The target was the SWIRM domain of the human deubiquitinase MYSM1.

Target sequence: LKPPEQEIEIDRNIIQEEEKQAIPEFFEGRQAKTPERYLKIRNYILDQWEICKPKYLNKTSVRPGLKNCGDVNCIGRIHTYLELIGAINFGCEQAVYNR

Starting minibinder: SGVDVRALSDRELRRLIAMIQEELREIIRAEKRLRREGGRAAVRRIARLKARAVALQRLLIEAEDEDQEIERRRQ

A model of the two together, with the target as the first chain:
């Protein structure tokens, strides 16, 4: 039997094609949305996960360190993608359903 | 997608955004379960969920950009 699923490790210097397909806004030549900006946001979120794991990393927790990197919505979209692929919040399966 | 976010009222747009965000959370939960299960069927289902999530993310970009534009015009 295999051990439990392990989180995905991301090379901090590479942007995979899958990332470009999922968050294309940074790869379409848009003003202020460049691959360099994406890399900065992504890597910051990955760093914050390393600091806070195994505690769930909230979207709001990463915003203060990224206030000059883009709007809150694009930061949230990158956070969502990283969780989708298992790069952050690994092992944090349950959400509190307070609406 | 077929949805023109600029044709939506402010209330409809905010509702759309909330619905997309909820579906993305559901997809994430489903993928986490499927990763624990494993197997060929789980791999195929994860691929379909990722494709759906990518499509939803693209619509969310449009919807959130429009919502932010409306908010900016109010200021």
């Amino acid at each position: 039997l295999k051990p439990p699923e392990q989180e995905i490790e991301i090379d901090r210097n590479i942007i995979q094609e899958e990332e470009k397909q999922a968050i294309p806004e940074f790869f379409e030549g848009r003003q202020a949305k460049t691959p360099e900006r994406y890399l900065k946001i992504r890597n910051y979120i990955l760093d914050q996960w390393e600091i806070c794991k195994p505690k769930y990393l909230n979207k709001t927790s990463v915003r203060p360190g990224l206030k000059n990197c883009g709007d809150v919505n694009c930061i949230g979209r990158i956070h969502t993608y990283l969780e989708l692929i298992g790069a952050i919040n690994f092992g944090c399966e349950q959400a509190v359903y307070n609406r | 997608s077929g949805v023109d976010v600029r044709a939506l009222s402010d209330r409809e747009l905010r509702r759309l955004i909330a619905m997309i965000q909820e579906e993305l959370r559901e997809i994430i939960r489903a993928e986490k379960r499927l990763r624990r299960e494993g197997g060929r069927a789980a791999v195929r289902r994860i691929a379909r969920l990722k494709a759906r999530a990518v499509a939803l993310q693209r619509l969310l970009i449009e919807a959130e950009d429009e919502d932010q534009e409306i908010e900016r015009r109010r200021q």

All structures, and every judgment of whether binding rose, fell or held steady, were computed rather than measured.

## Mutant 1

What A53G/Q57I/E64H did to predicted binding was weaken it greatly. In the starting binder, Ala53 lay against target Leu84, Gln57 hydrogen-bonded to the backbone of target Arg77, and Glu64 formed a salt bridge with that arginine. These second-helix replacements removed a methyl group, an amide and a charge together, and no reliable binding mode remained.

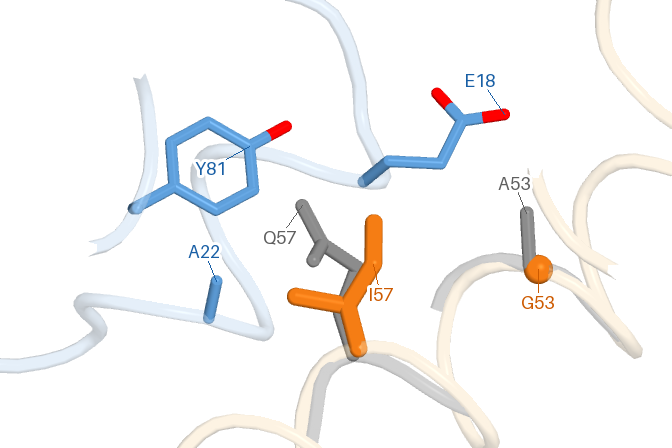
Q57I and A53G near target Glu18, Ala22 and Tyr81, with the old binder overlaid on the new pose (old side chains gray, new orange, target residues blue). These views use one predicted model apiece and draw its polar contacts as dashes; the description keeps to bonds found in a majority of the models.

## Mutant 2

In the I28N/L60E/E64H variant, the binder's computed hold was far weaker. Binder Ile28 had rested on target Glu83 and Leu84, and binder Leu60 on target Arg77. Polar replacements probably made poor partners for the hydrocarbon parts of these side chains, although the new complex was too uncertain to show this.

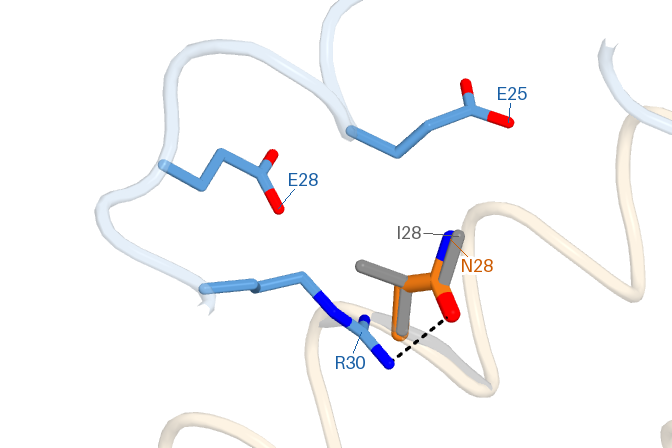
I28N in overlay, with target Glu25, Glu28 and Arg30.

## Mutant 3

The model's verdict on E22R/K32E/R35S was severely impaired binding. On the binder's first helix, Lys32 and Arg35 had formed salt bridges with target Glu83 and Glu5, respectively, while Glu22 had no lasting partner. Reversing one interfacial charge and deleting the other plausibly spoiled the match to these acids.

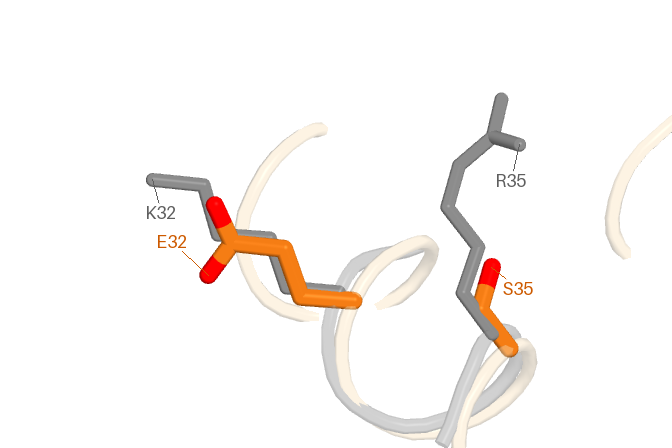
K32E and R35S in overlay, with no target residue nearby.

## Mutant 4

The predicted effect of K32H/Q57W/R58Q was to weaken binding sharply. Binder Lys32 had reached the backbone of target Asn89 and Cys92, and binder Arg58 had hydrogen-bonded to target Gln21. Shorter side chains may have fallen short of these partners, while tryptophan added bulk at position 57. No dependable pose emerged to separate these possibilities.

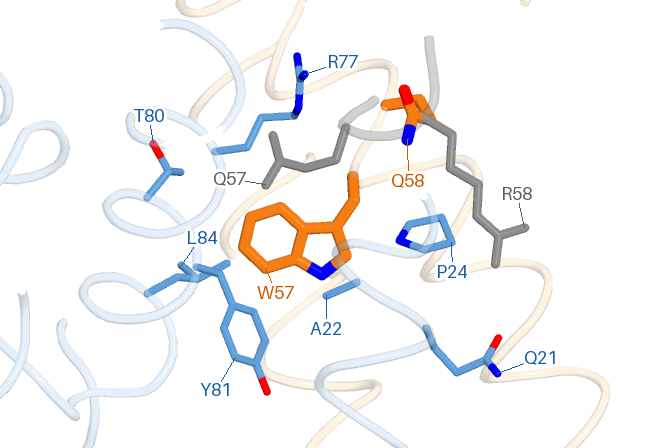
Q57W and R58Q among target Gln21, Pro24, Arg77 and Tyr81.

## Mutant 5

With R25Y/I28R, the modelled grip on the target was much looser. Binder Arg25 had lacked a regular contact, so suspicion fell on position 28, where a long, charged side chain replaced the isoleucine beside target Leu84. The mutant could not be placed reliably, and the starting sequence remained the working design.

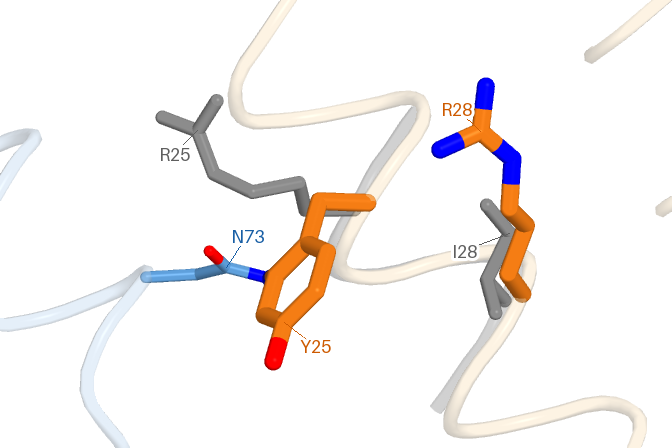
I28R and R25Y in overlay, with target Asn73.

## Mutant 6

For R25E/V43Q/E64H, the model returned improved binding. Binder His64 stayed against target Asn73 and met target Arg77 through a hydrogen bond in place of the salt bridge. Binder Gln43 gained a hydrogen bond to target Glu5, while position 25 remained unengaged. No single replacement could be credited, and all three entered the working design.

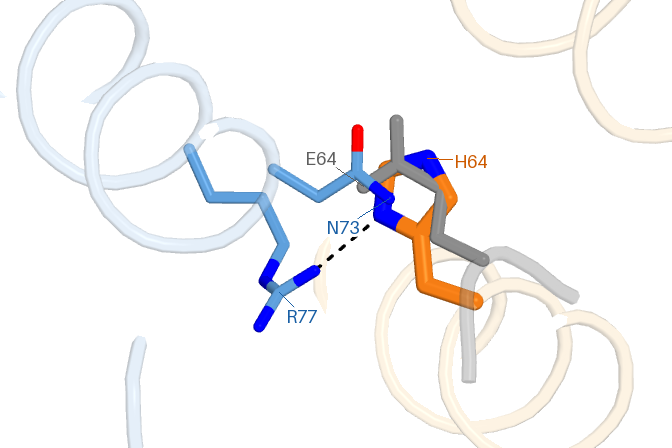
E64H beside target Asn73 and Arg77.

## Mutant 7

What E22R/E26R did to computed binding was reduce it drastically. Neither binder glutamate had touched the target consistently, so direct contacts did not explain the loss. Two charge reversals may have disturbed an already arginine-rich binder.

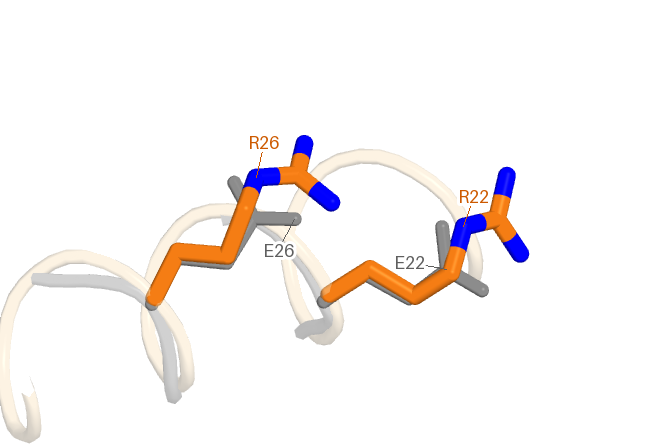
E22R and E26R in overlay, with no target residue in range.

## Mutant 8

In the E26R/A53G/Q57I variant, the predicted hold was far weaker, with no clear docking position. Binder Gln57 had both leaned on target Arg77 and bonded to its backbone, a bond that an isoleucine side chain cannot make. Glycine at position 53 removed the methyl group facing target Leu84 and may also have loosened the helix.

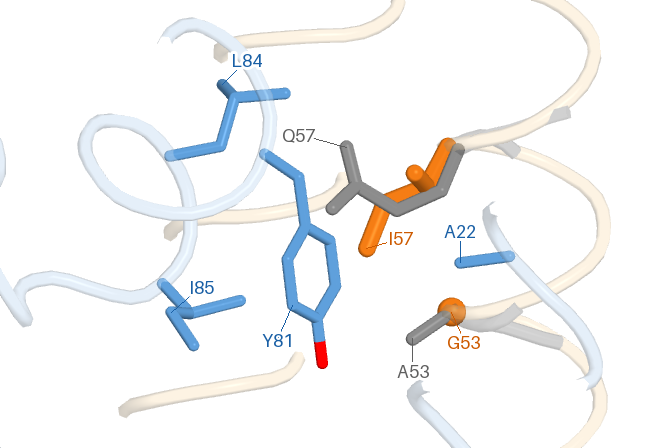
Q57I and A53G in overlay, with target Ala22, Tyr81, Leu84 and Ile85.

## Mutant 9

The calculation for Q43V/V54I gave slightly improved binding. Restoring binder Val43 sacrificed the hydrogen bond to target Glu5, which suggested that it was dispensable. Binder Ile54 met target Ala22 as valine had, and binder Gln57 gained contact with target Thr80. Marginally closer packing may have accounted for the gain, and this mutant became the working design.

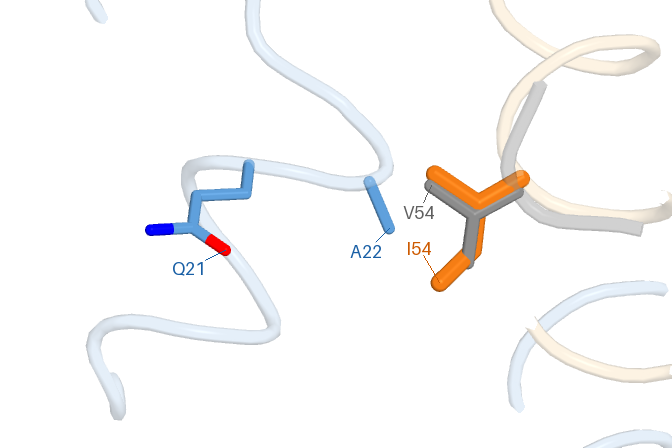
V54I next to target Gln21 and Ala22.

## Mutant 10

The effect of E23Y/Q57I was to lower expected binding steeply, leaving no trustworthy pose. Binder Glu23 had had no stable partner, whereas Gln57 had engaged target Arg77 and Thr80. Loss of the glutamine's contacts was a possible cause, but the new tyrosine could not be excluded.

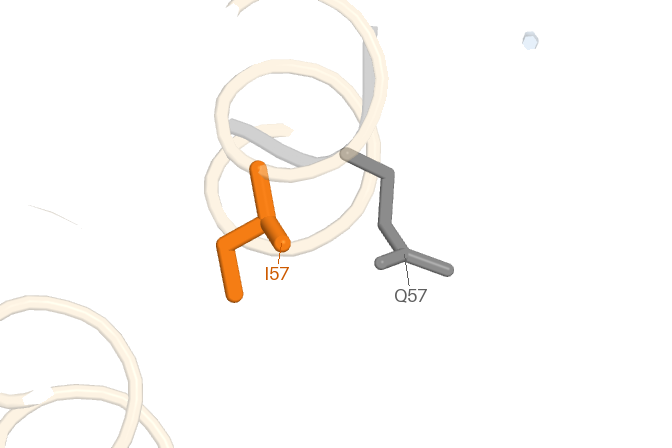
Q57I in overlay, with no target residue close enough to draw.

## Mutant 11

With I28S/R29H/R35M, the binder's modelled hold was much weaker. Its Arg29 had only grazed target Gln94, so the other replacements seemed likelier causes. Serine offered little of isoleucine's nonpolar surface to target Glu83 and Leu84, and methionine removed a positive charge beside target Glu5.

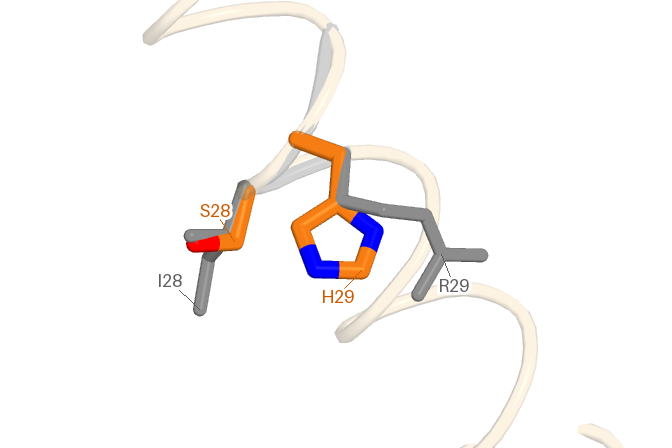
I28S and R29H in overlay, without neighboring target residues.

## Mutant 12

Model output for R33T/I61H indicated heavily impaired binding. Binder Arg33 had made no persistent contact, but Ile61 had nestled among target Pro24, Glu25 and Arg77. A flat, polar imidazole probably fitted this site less well than a branched aliphatic group, although no firm pose confirmed it.

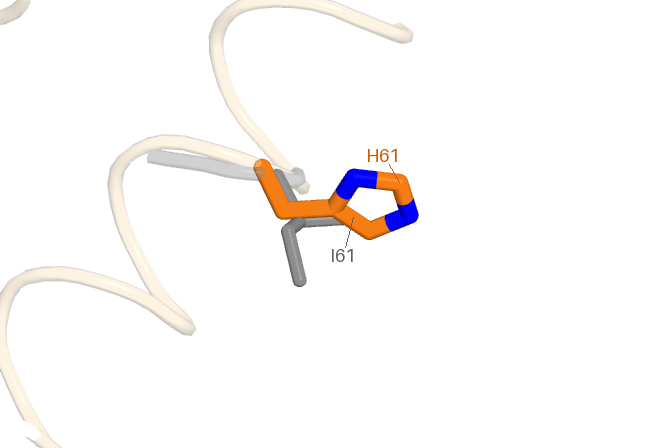
I61H in overlay, with no target residue nearby.

## Mutant 13

What K32Y/D65Q did to predicted affinity was cut it severely. Binder Lys32 had paired with target Glu83, and binder Asp65 with target Arg30. Neutral side chains could preserve neither salt bridge, which may explain why the mutant found no well-defined position on the target.

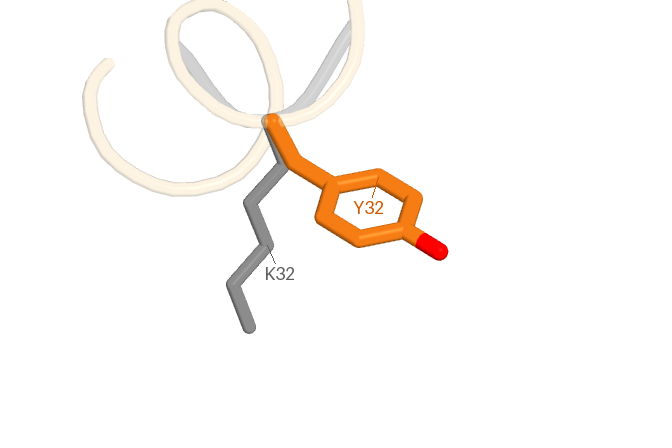
K32Y in overlay, with no target residue in range.

## Mutant 14

In the K32R/K50R/H64E variant, the computed hold was far weaker and the pose uncertain. Binder Lys50 had lain against target Leu84, and Glu64 merely restored the starting residue. Both arginines conserved charge, so shape may have mattered, perhaps where the compact amine of binder Lys32 had met target Glu83 and the backbone of target Asn89.

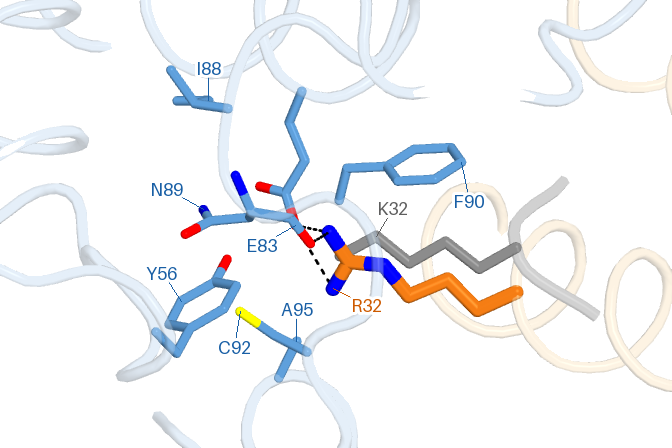
K32R among target Tyr56, Glu83, Asn89 and Cys92.

## Mutant 15

For R29S/R33K/I61E, the model reported greatly impaired binding. Binder Arg29 and Arg33 had contributed little direct contact. Glutamate at position 61 put an acid where isoleucine had touched target Pro24 and Glu25. Together with the histidine result, this suggested a preference for a nonpolar residue despite the nearby target Arg77.

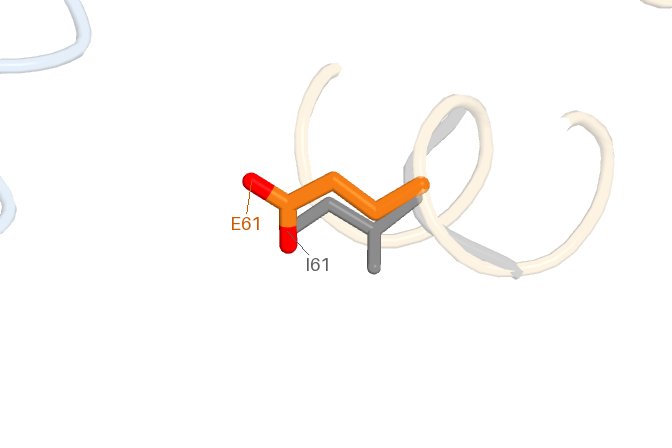
I61E in overlay, without neighboring target residues.

## Mutant 16

The computed effect of Q57I/H64Q/Q68E was to weaken binding greatly. The binder took a different pose, with its Ile57 against target Tyr81, its Gln64 hydrogen-bonded to target Lys59 and Thr80, and its Glu68 paired with target Arg63. These contacts apparently did not compensate for leaving the earlier arrangement around target Arg77.

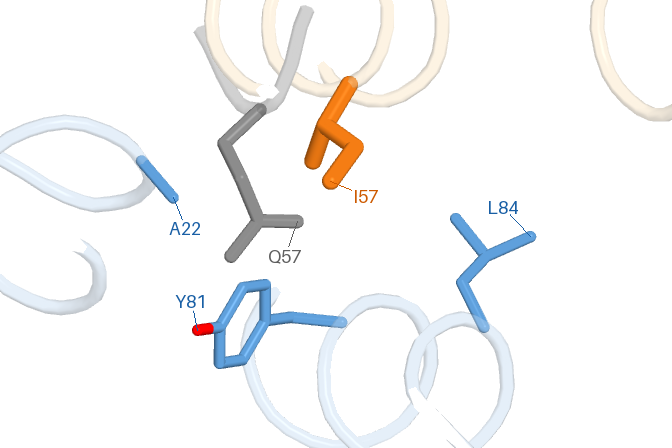
Q57I in overlay, with target Ala22, Tyr81 and Leu84.

## Mutant 17

With E31V/I54V/Q57I, the predicted hold was far stronger. Binder Ile57 exchanged the glutamine's contacts with target Arg77 and Thr80 for packing against target Tyr81. Binder Val54 still met target Ala22, and binder Val31 only brushed target Leu84, on which the glutamate had rested. Elsewhere, binder Arg29 settled against target Gln94, and binder Arg35 bonded to the backbone of target Ile85.

An aliphatic side chain suits an aromatic neighbor, yet every earlier mutant containing Ile57 had fared badly. All had retained Glu31, so removing that acid may have mattered, but no variant isolated it. This mutant became the working design.

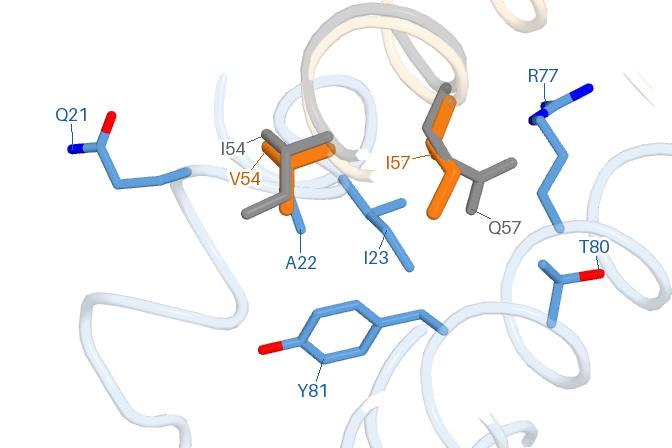
Q57I and I54V among target Ala22, Arg77, Thr80 and Tyr81.

## Mutant 18

The model's result for R29A/A53G/Q68E was essentially unaltered binding. Binder Ala29 and Gly53 kept only faint contact with target Gln94 and Leu84, respectively, binder Glu68 approached the like-charged target Asp71, and the bond to target Ile85 disappeared. New hydrogen bonds from binder Glu25 to target Gln94 and Asn98 may have offset these costs. The replacements were not carried forward.

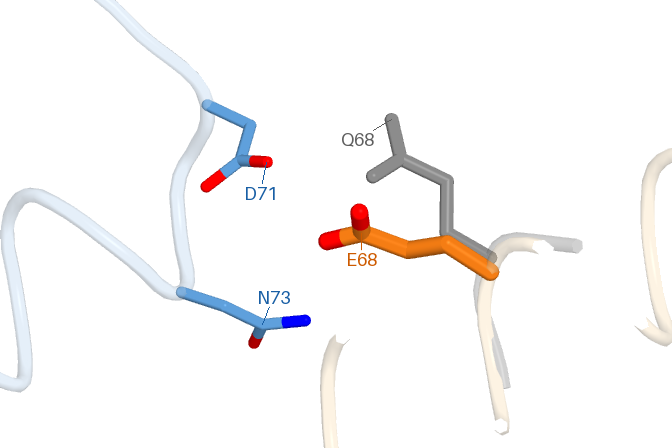
Q68E beside target Asp71 and Asn73.

## Mutant 19

What L24Q/R29T/R58F did to modelled binding was diminish it sharply. Binder Leu24 had rested on target Thr80, and binder Arg29 on target Gln94. Phenylalanine could not reproduce the hydrogen bond from binder Arg58 to the backbone of target Gln21. Without a credible pose, the blame could not be apportioned.

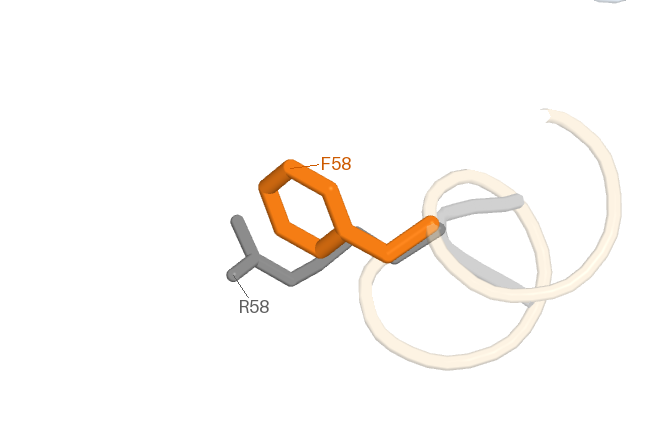
R58F in overlay, with no target residue nearby.

## The final design

The best design was mutant 17, which differed from the start by R25E/E31V/Q57I/E64H and was predicted to bind far better.

Final sequence: SGVDVRALSDRELRRLIAMIQEELEEIIRAVKRLRREGGRAAVRRIARLKARAVALIRLLIEAHDEDQEIERRRQ

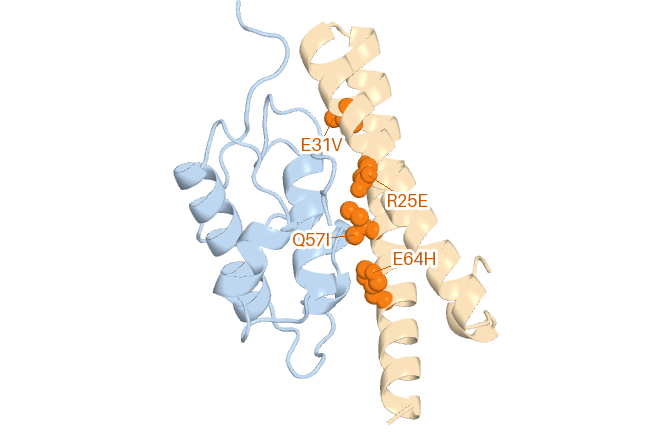
The final complex, with the target pale blue, the binder pale orange and the side chains that differ from the start as orange spheres.

The predictions favored a nonpolar center, with binder Leu24 on target Thr80, Ile28 and Ala53 on target Leu84, and Val54 on target Ala22. Binder Leu60 and Ile61 covered target Arg77, with Ile61 also reaching target Pro24. Binder Ile57 against target Tyr81 was favored only in the company of Val31 and Val54.

Around this center, they favored matched polar groups: binder Lys32 and Arg35 for target Glu83, Glu5 and nearby backbone, binder Arg58 for the backbone of target Gln21, binder His64 for target Asn73 and Arg77, and binder Asp65 for target Arg30.

The changes to avoid, inferred from combined replacements, were polar residues at binder positions 28 and 61, loss of Arg35 or Arg58, arginine at 22 or 26, and any of the tested substitutes for Lys32, even arginine.